# Fitting a minibinder to the helical face of PSF3

A phenylalanine sits in a hydrophobic stripe on one helix of our target, with further aromatic rings on either side of it along the helix. The target is the DNA replication complex GINS protein PSF3 from Hamiltosporidium, and the sequence used may represent one domain of it.

Target sequence: MEFYDLNLILAEETKVTVKFNHDVDFFGFYFAENLSYIPKNHSVKVPFFMVDFLLENEHCILVDDFVEENTKNNLMAKPSLVNLSENYFNFYYFGIIISKYLNIKDFLFEVFCERTSDFCNELFTDKLTDDNYLLMDINEKRIMFFSAFILEKYRRFLRL

Starting minibinder, 73 residues: SSYERRRARERREIIPQLKEVVEKLEATDKAEALSNFIQFVKLGIPFLKAGDEDSDELIDVAMIVVSLIQALQ

Predicted structure:
């Protein structure tokens, strides 16, 4: 089921910066078409799916952090107030796929729990607004839109 | 018709459970909010199907919610 999820597929196309642990001869051509050779420790920015196997087998390492340091600090302090829509469009799926290589799964879970609980509380107290949706990543938007639709249909059913 | 009776029976079984979880979510008890919300989403699918609000798009969203929670645990 998750294999065919469009958002998971889009997350695997996210570009990541990696450094190779070895000089790369023929494979340099494969990753960077205008380079036939990639020296050890040279950084390249490539879609995640192209380097997943190499990261798994420790032939390269991730250079970039999962989130910018300031954003990370804000997510740890006041997770529900952080705007994920601009720079972290697919925050949770990208976080899930790179959690194989970064120790961030507890961080992701805590952020998801706090934000979802707060947005949920806003929904069921009729306080969820467009301003709240502007803070959400694509997955949160879809979840909350679906939930709002269910709630509307349920309340309408009761009035009949 | 037997189809309409089955749909009505399915909805009658879902409504009490959905009512209970909505009342808990409306009470703003943050301690159980996520678990109650997950149950709300899970009950919402058969509720919509019983009301002929059948959409592949709605099923896809529900699967995303369940899959995301499973992957993060």
């Amino acid at each position: 089921m998750e294999f065919y999820d469009l958002n998971l597929i889009l997350a695997e196309e996210t570009k990541v910066t990696v450094k190779f642990n070895h000089d790369v001869d023929f494979f340099g051509f494969y990753f960077a078409e205008n380079l036939s050779y990639i020296p050890k420790n040279h950084s390249v920015k490539v879609p995640f799916f192209m380097v997943d196997f190499l990261l798994e087998n420790e032939h390269c390492i991730l250079v970039d952090d999962f989130v910018e340091e300031n954003t990370k600090n804000n997510l740890m302090a006041k997770p529900s107030l952080v705007n994920l829509s601009e720079n972290y469009f697919n925050f949770y799926y990208f976080g899930i796929i790179i959690s194989k290589y970064l120790n961030i799964k507890d961080f992701l879970f805590e952020v998801f729990c706090e934000r979802t609980s707060d947005f949920c509380n806003e929904l069921f107290t009729d306080k969820l607004t467009d301003d709240n949706y502007l803070l959400m990543d694509i997955n949160e938007k879809r979840i909350m839109f679906f939930s709002a639709f269910i709630l509307e249909k349920y309340r309408r059913f009761l009035r009949l | 018709s037997s189809y309409e009776r089955r749909r009505a029976r399915e909805r009658r079984e879902i409504i009490p459970q959905l009512k209970e979880v909505v009342e808990k979510l409306e009470a703003t008890d943050k301690a159980e909010a996520l678990s109650n919300f997950i149950q709300f989403v899970k009950l919402g699918i058969p509720f919509l199907k019983a009301g002929d609000e059948d959409s592949d798009e709605l099923i896809d969203v529900a699967m995303i919610v369940v899959s995301l929670i499973q992957a993060l645990q």

Every structure and binding effect here is a prediction, and none of these binders has been made or tested.

That phenylalanine is the target's F146. At the start, binder helix 1 lies against target F124, Y154 and F157. Helix 2 covers F146 and its surroundings, and helix 3 runs from F146 toward target F109. Each step mutates the incumbent, meaning the best design so far, and is compared with it. Mutations always refer to the binder.

## Step 1: A33P

A33, in the loop before helix 2, rests against target S117. With proline here, the design comes out ahead in the prediction and becomes the incumbent.

P33 makes a backbone hydrogen bond to S117, and the pose shifts. Binder L25 and K30 reach target F109, and K30 forms a salt bridge with target E110, while helix 1 gives up contacts with target Y154 and F157. Proline restricts the backbone, so it may hold the loop in a shape suited to this placement.

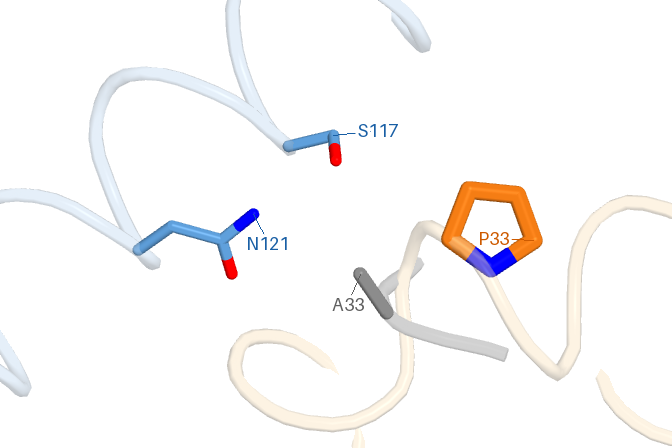
A33P beside target S117 and N121, with the old side chain in gray, the new one in orange and target residues in blue. Dashes in these pictures mark polar contacts in a single prediction; the discussion ignores those that don't recur across predictions.

## Step 2: L25I + P33N + E57K

L25 in helix 1 touches target F109, P33 has its backbone bond to target S117, and E57 in helix 3 pairs with target R142. The triple mutant ranks lower and is dropped.

N33 keeps the backbone bond and adds another hydrogen bond to S117. However, I25 loses F109, and K57 lies against target F146 with no salt bridge. Lost packing, reversed charge or a looser loop could each outweigh the added bond.

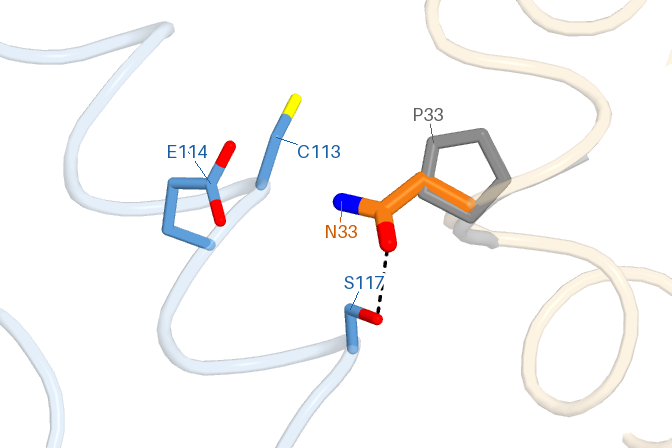
P33N with target C113, E114 and S117.

## Step 3: L72R

Near the end of helix 3, L72 nestles among target I96, L108 and F109. Arginine is predicted to diminish binding, so leucine stays.

R72 still touches F109 and forms a salt bridge with target D106, but leaves I96 and L108. The pose shifts, returning helix 1 to target Y154 and F157 and undoing the contacts that binder L25 and K30 gained in step 1. A salt bridge is probably poor compensation for vacating a hydrophobic patch.

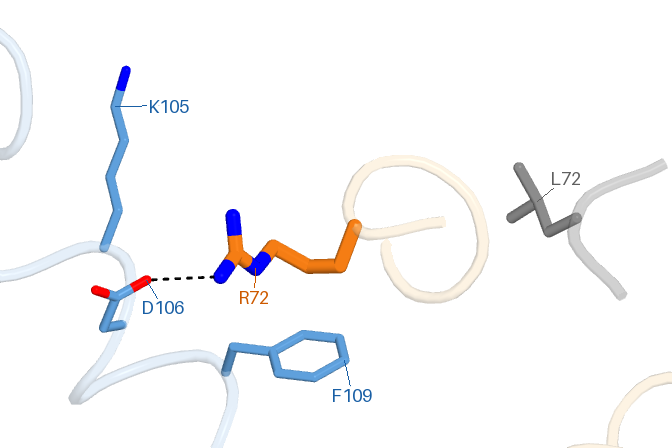
L72R with target K105, D106 and F109, the old binder laid onto the new pose.

## Step 4: M63K

M63 in helix 3 only grazes target M1 and Y93. Lysine leaves the prediction about level, and the incumbent stands.

K63 finds no lasting partner on the target, suggesting that the methionine's light contacts contribute little.

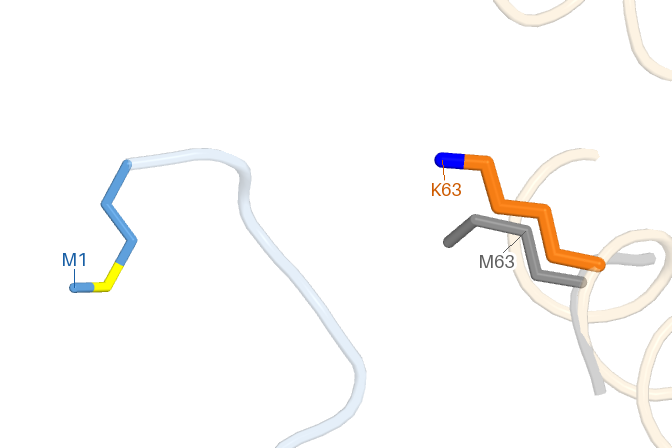
M63K near target M1.

## Step 5: L34F

The loop residue L34 fits against target C113, T116 and S117. By the model, the phenylalanine variant is less likely to bind, and it is set aside.

F34 keeps C113 and T116 and exchanges S117 for target F112, while binder N36 loses target F124. The rigid ring may suit this spot less well than leucine, even though both are hydrophobic.

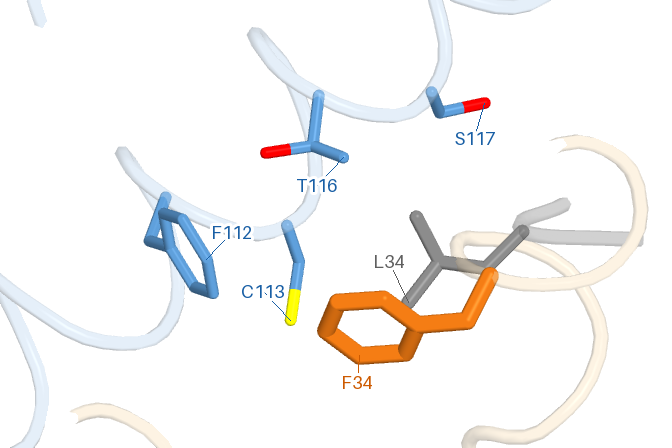
L34F among target F112, C113, T116 and S117.

## Step 6: M63Q

Glutamine now replaces M63, which lightly brushes target M1 and Y93. The ranking is essentially unchanged, and methionine remains.

Q63 just skims Y93. Like lysine, it is a long, polar side chain that this edge of the interface seems to tolerate.

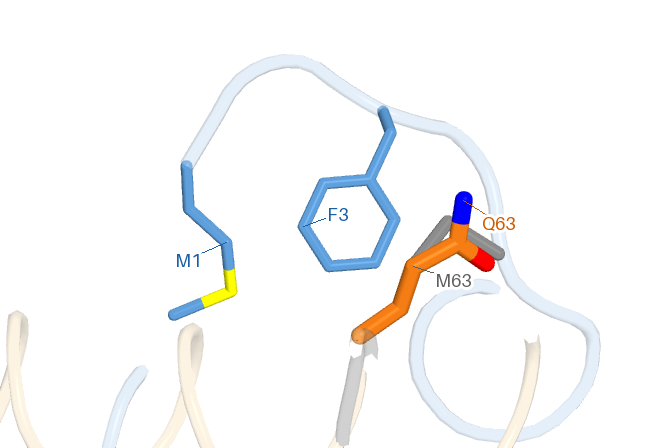
M63Q near target M1 and F3.

## Step 7: V61K

V61 in helix 3 contacts target R142, I143 and F146. Lysine is predicted to boost binding, and this design takes over as incumbent.

K61 lies against target F146 and F149. Binder E57 also reaches F149, and binder V65 reaches F146, although a few contacts elsewhere disappear. Lysine carries a long hydrocarbon chain beneath its charge. That chain can plausibly cover exposed rings while the amino group stays in water.

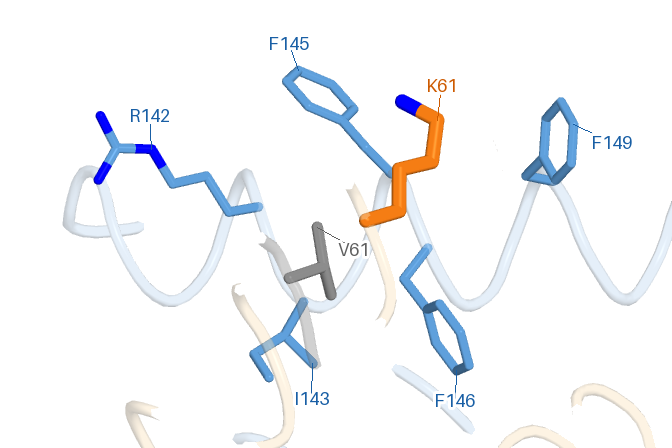
V61K with target R142, I143, F145, F146 and F149.

## Step 8: L34D + E57Y + A71D

L34 meets target C113, T116 and S117. In helix 3, E57 touches target F149 and A71 touches target I96. The combination comes out behind in the prediction and is discarded.

Y57 keeps F149, and D71 keeps I96 while adding a backbone hydrogen bond to target K105. D34 has no persistent contact, and both the K30 salt bridge and the P33 hydrogen bond to the target vanish. Disruption of the binder's loop is a reasonable suspect, but these mutations are not separated.

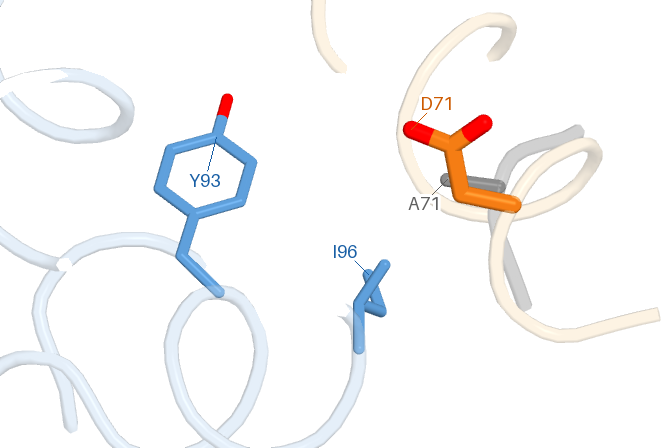
A71D beside target Y93 and I96.

## Step 9: F47Y

F47 in helix 2 leans on target K153 and Y154. Tyrosine ranks lower, so phenylalanine is retained.

Y47 touches only K153, and binder D52 loses its salt bridge to that lysine. The added hydroxyl may keep the ring from settling against Y154.

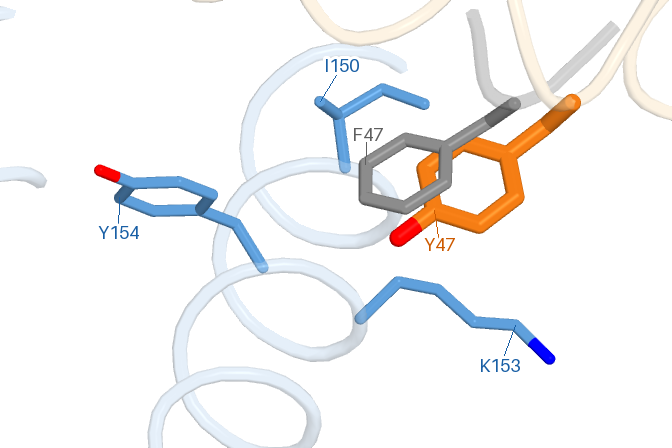
F47Y with target I150, K153 and Y154.

## Step 10: M63A

In the present incumbent, M63 has no consistent contact with the target. Shortening it to alanine is predicted to destabilize the complex, and the mutation is rejected.

A63 has no partner either, and binder L43 loses target I150. The contacts do not readily explain why alanine fares worse when lysine and glutamine were neutral.

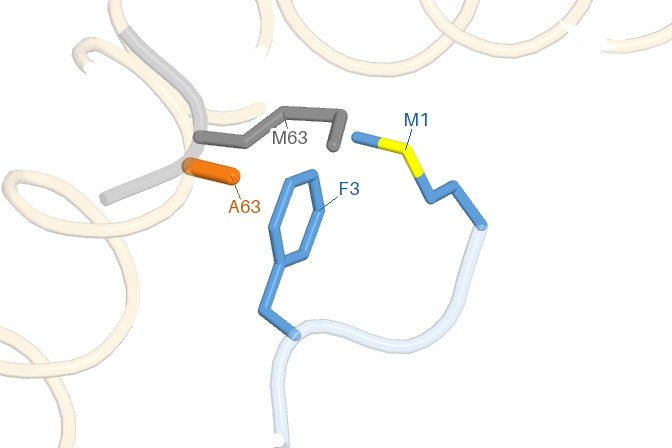
M63A near target M1 and F3.

## Step 11: L58V

L58 in helix 3 spans target F146, F149 and I150. The model makes the valine variant less likely to bind, and the incumbent holds.

V58 reaches only F149, while binder E57 and K61 both lose that ring. In this setting, the shorter side chain seems to leave the aromatic stripe less well covered.

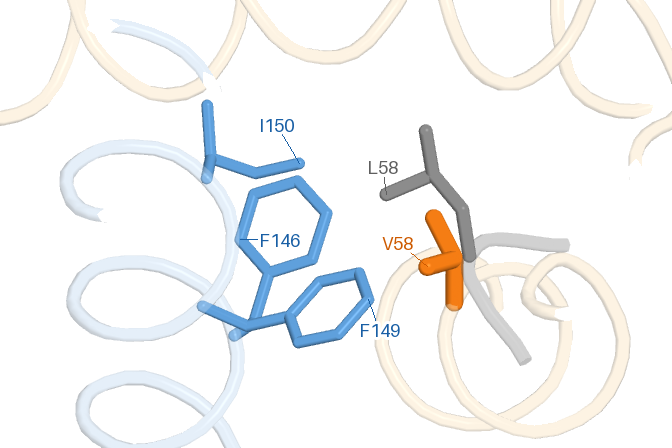
L58V against target F146, F149 and I150.

## Step 12: K61N

K61 stretches across target F146 and F149. Asparagine comes out behind in the prediction, leaving lysine in place.

N61 retains F146 but misses F149, which binder E57 also loses. Neither valine nor asparagine touches F149 from here, and each ranks below lysine, which supports reach as the useful property.

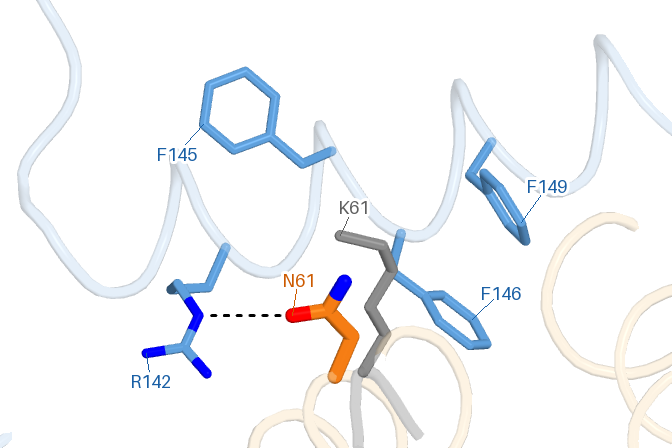
K61N with target R142, F145, F146 and F149.

## Step 13: L34V

Valine replaces L34, whose partners are target C113, T116 and S117. This is predicted to diminish binding and is not carried forward.

V34 holds only C113, and new contacts elsewhere, including binder T28 with target F109, do not make up the difference. Since both a larger and a smaller hydrophobe rank lower, leucine's shape appears to matter.

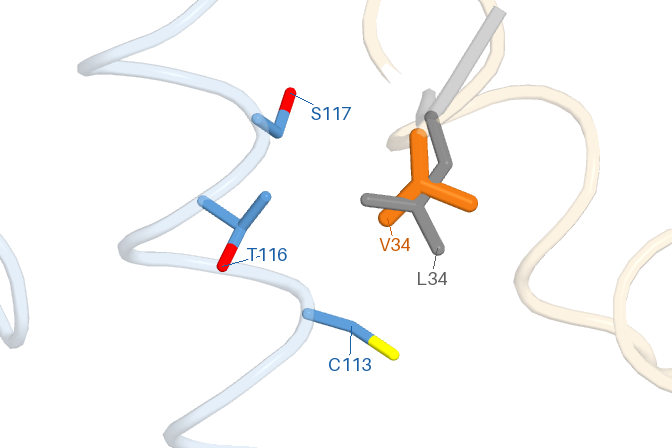
L34V beside target C113, T116 and S117.

## Step 14: G44W

G44 in helix 2 makes only glancing contact with target I150. The tryptophan variant ranks far lower and is abandoned.

W44 does press against I150, but binder N36, L43 and E57 lose target F124, I150 and F149, respectively. Glycine can mark a place where helices approach closely, and so large a ring probably crowds the surrounding interface.

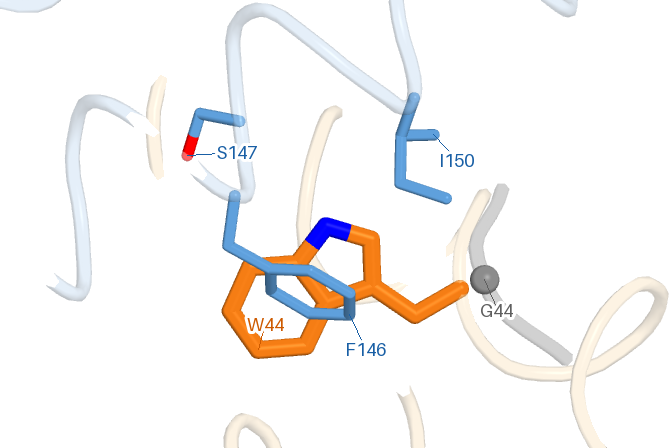
G44W with target F146, S147 and I150.

## Step 15: G44A + L58T + L68F

G44 grazes target I150, and L58 covers target F146, F149 and I150. L68 in helix 3 contacts target Y93 and I143, with a backbone hydrogen bond to Y93. Together, the mutations are predicted to stabilize the complex, and all three enter the new incumbent.

A44 touches F146 and I150, while T58 only skims target F149, I150 and K153. F68 settles among target Y92, F112, N139 and I143. Elsewhere, binder F47 gains target F157 and binder I69 gains I143.

A methyl group may fill space at position 44 that tryptophan overfills, and the ring at 68 may suit its aromatic neighbors. No mutation can be credited alone. Given the result for valine at 58, threonine could even be a cost that the others offset.

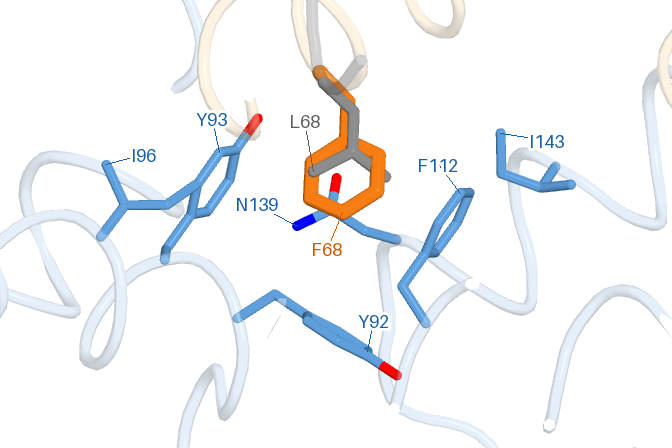
L68F among target Y92, Y93, I96, F112, N139 and I143.

## Step 16: F40K + E57D + L72R

F40 in helix 2 sits among target C120, L123, S147 and L151. E57 touches target F149, and L72 contacts target I96, F109 and F112. This variant falls far behind in the prediction, so the incumbent stays.

The model cannot place the binder reliably, leaving no new contacts to interpret. Putting charges at two largely hydrophobic sites is a likely cause. L72R ranks lower by itself in step 3, but the share due to F40K or E57D is unknown.

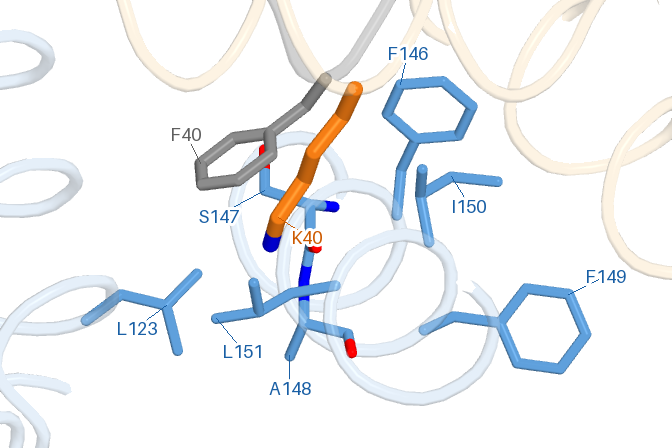
F40K laid onto the earlier design's pose, near target L123, F146, S147, I150 and L151.

## Step 17: F68Y

F68 is surrounded by target Y92, F112, N139 and I143. With tyrosine, the design is less likely to bind by the model, and phenylalanine is kept.

Y68 has the same partners, though binder I69 loses I143. Its hydroxyl makes no evident hydrogen bond to the target, so it may be shielded from water without compensation.

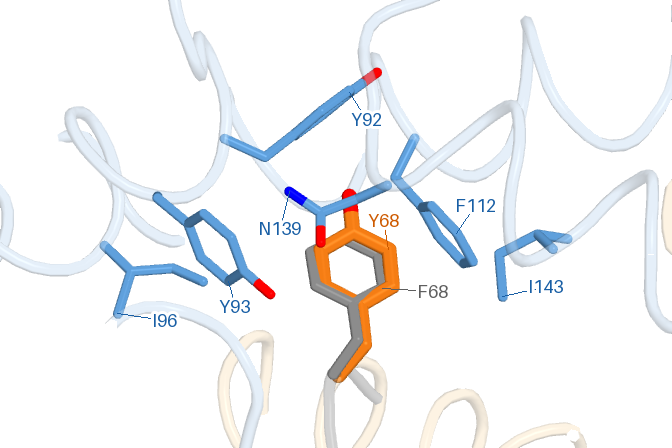
F68Y among target Y92, Y93, I96, F112, N139 and I143.

## Step 18: L43V

L43 in helix 2 rests on target Y154. Valine makes no appreciable difference to the ranking, and the incumbent is unchanged.

V43 touches both Y154 and target I150, so either aliphatic side chain appears adequate.

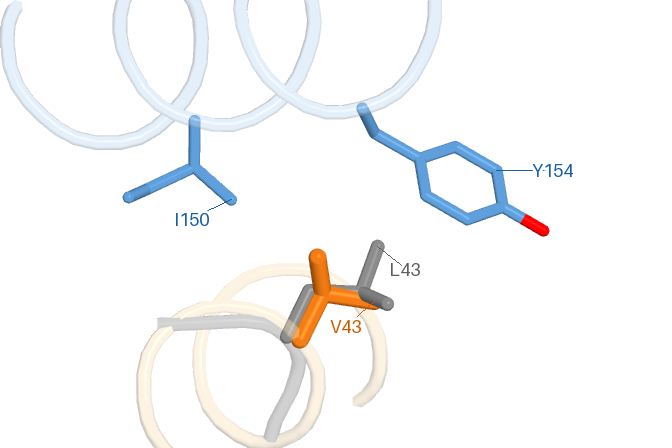
L43V beside target I150 and Y154.

## The final design

The best design is the one from step 15, carrying A33P + G44A + L58T + V61K + L68F. It ranks far higher than the start, and its interface is predicted with confidence.

Final sequence: SSYERRRARERREIIPQLKEVVEKLEATDKAEPLSNFIQFVKLAIPFLKAGDEDSDETIDKAMIVVSFIQALQ

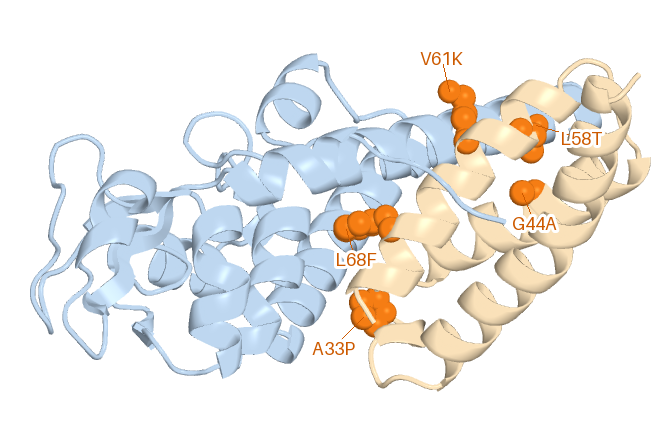
The final complex, with the target in pale blue, the binder in pale orange and side chains that differ from the start as orange spheres.

## What this target wants

The predictions favor a largely hydrophobic surface shaped to the target's helices. In the middle, binder F37 and F40 cover the region around target C120, while F47 meets target K153, Y154 and F157. Binder position 44 seems to need a small residue against target F146 and I150. At position 61, lysine is favored, probably because it reaches across target F146 and F149.

Toward the end of helix 3, the model prefers phenylalanine at 68 beside target Y92 and F112, and leucine at 72 against target I96 and F109. In the loop before helix 2, it favors proline at 33 and leucine at 34. Salt bridges flank this surface, from binder K30 to target E110 and from binder D52 and D54 to target K153.

The predictions argue against bulk at 44, hydroxyls on the rings at 47 and 68, arginine at 72, and shortening 34 or 61. Valine at 58 alone is also disfavored, and charges at 34 and 40 are suspect, though tried only in combinations. There is more freedom at 43, which accepts valine, and at 63, which accepts lysine or glutamine but ranks lower with alanine.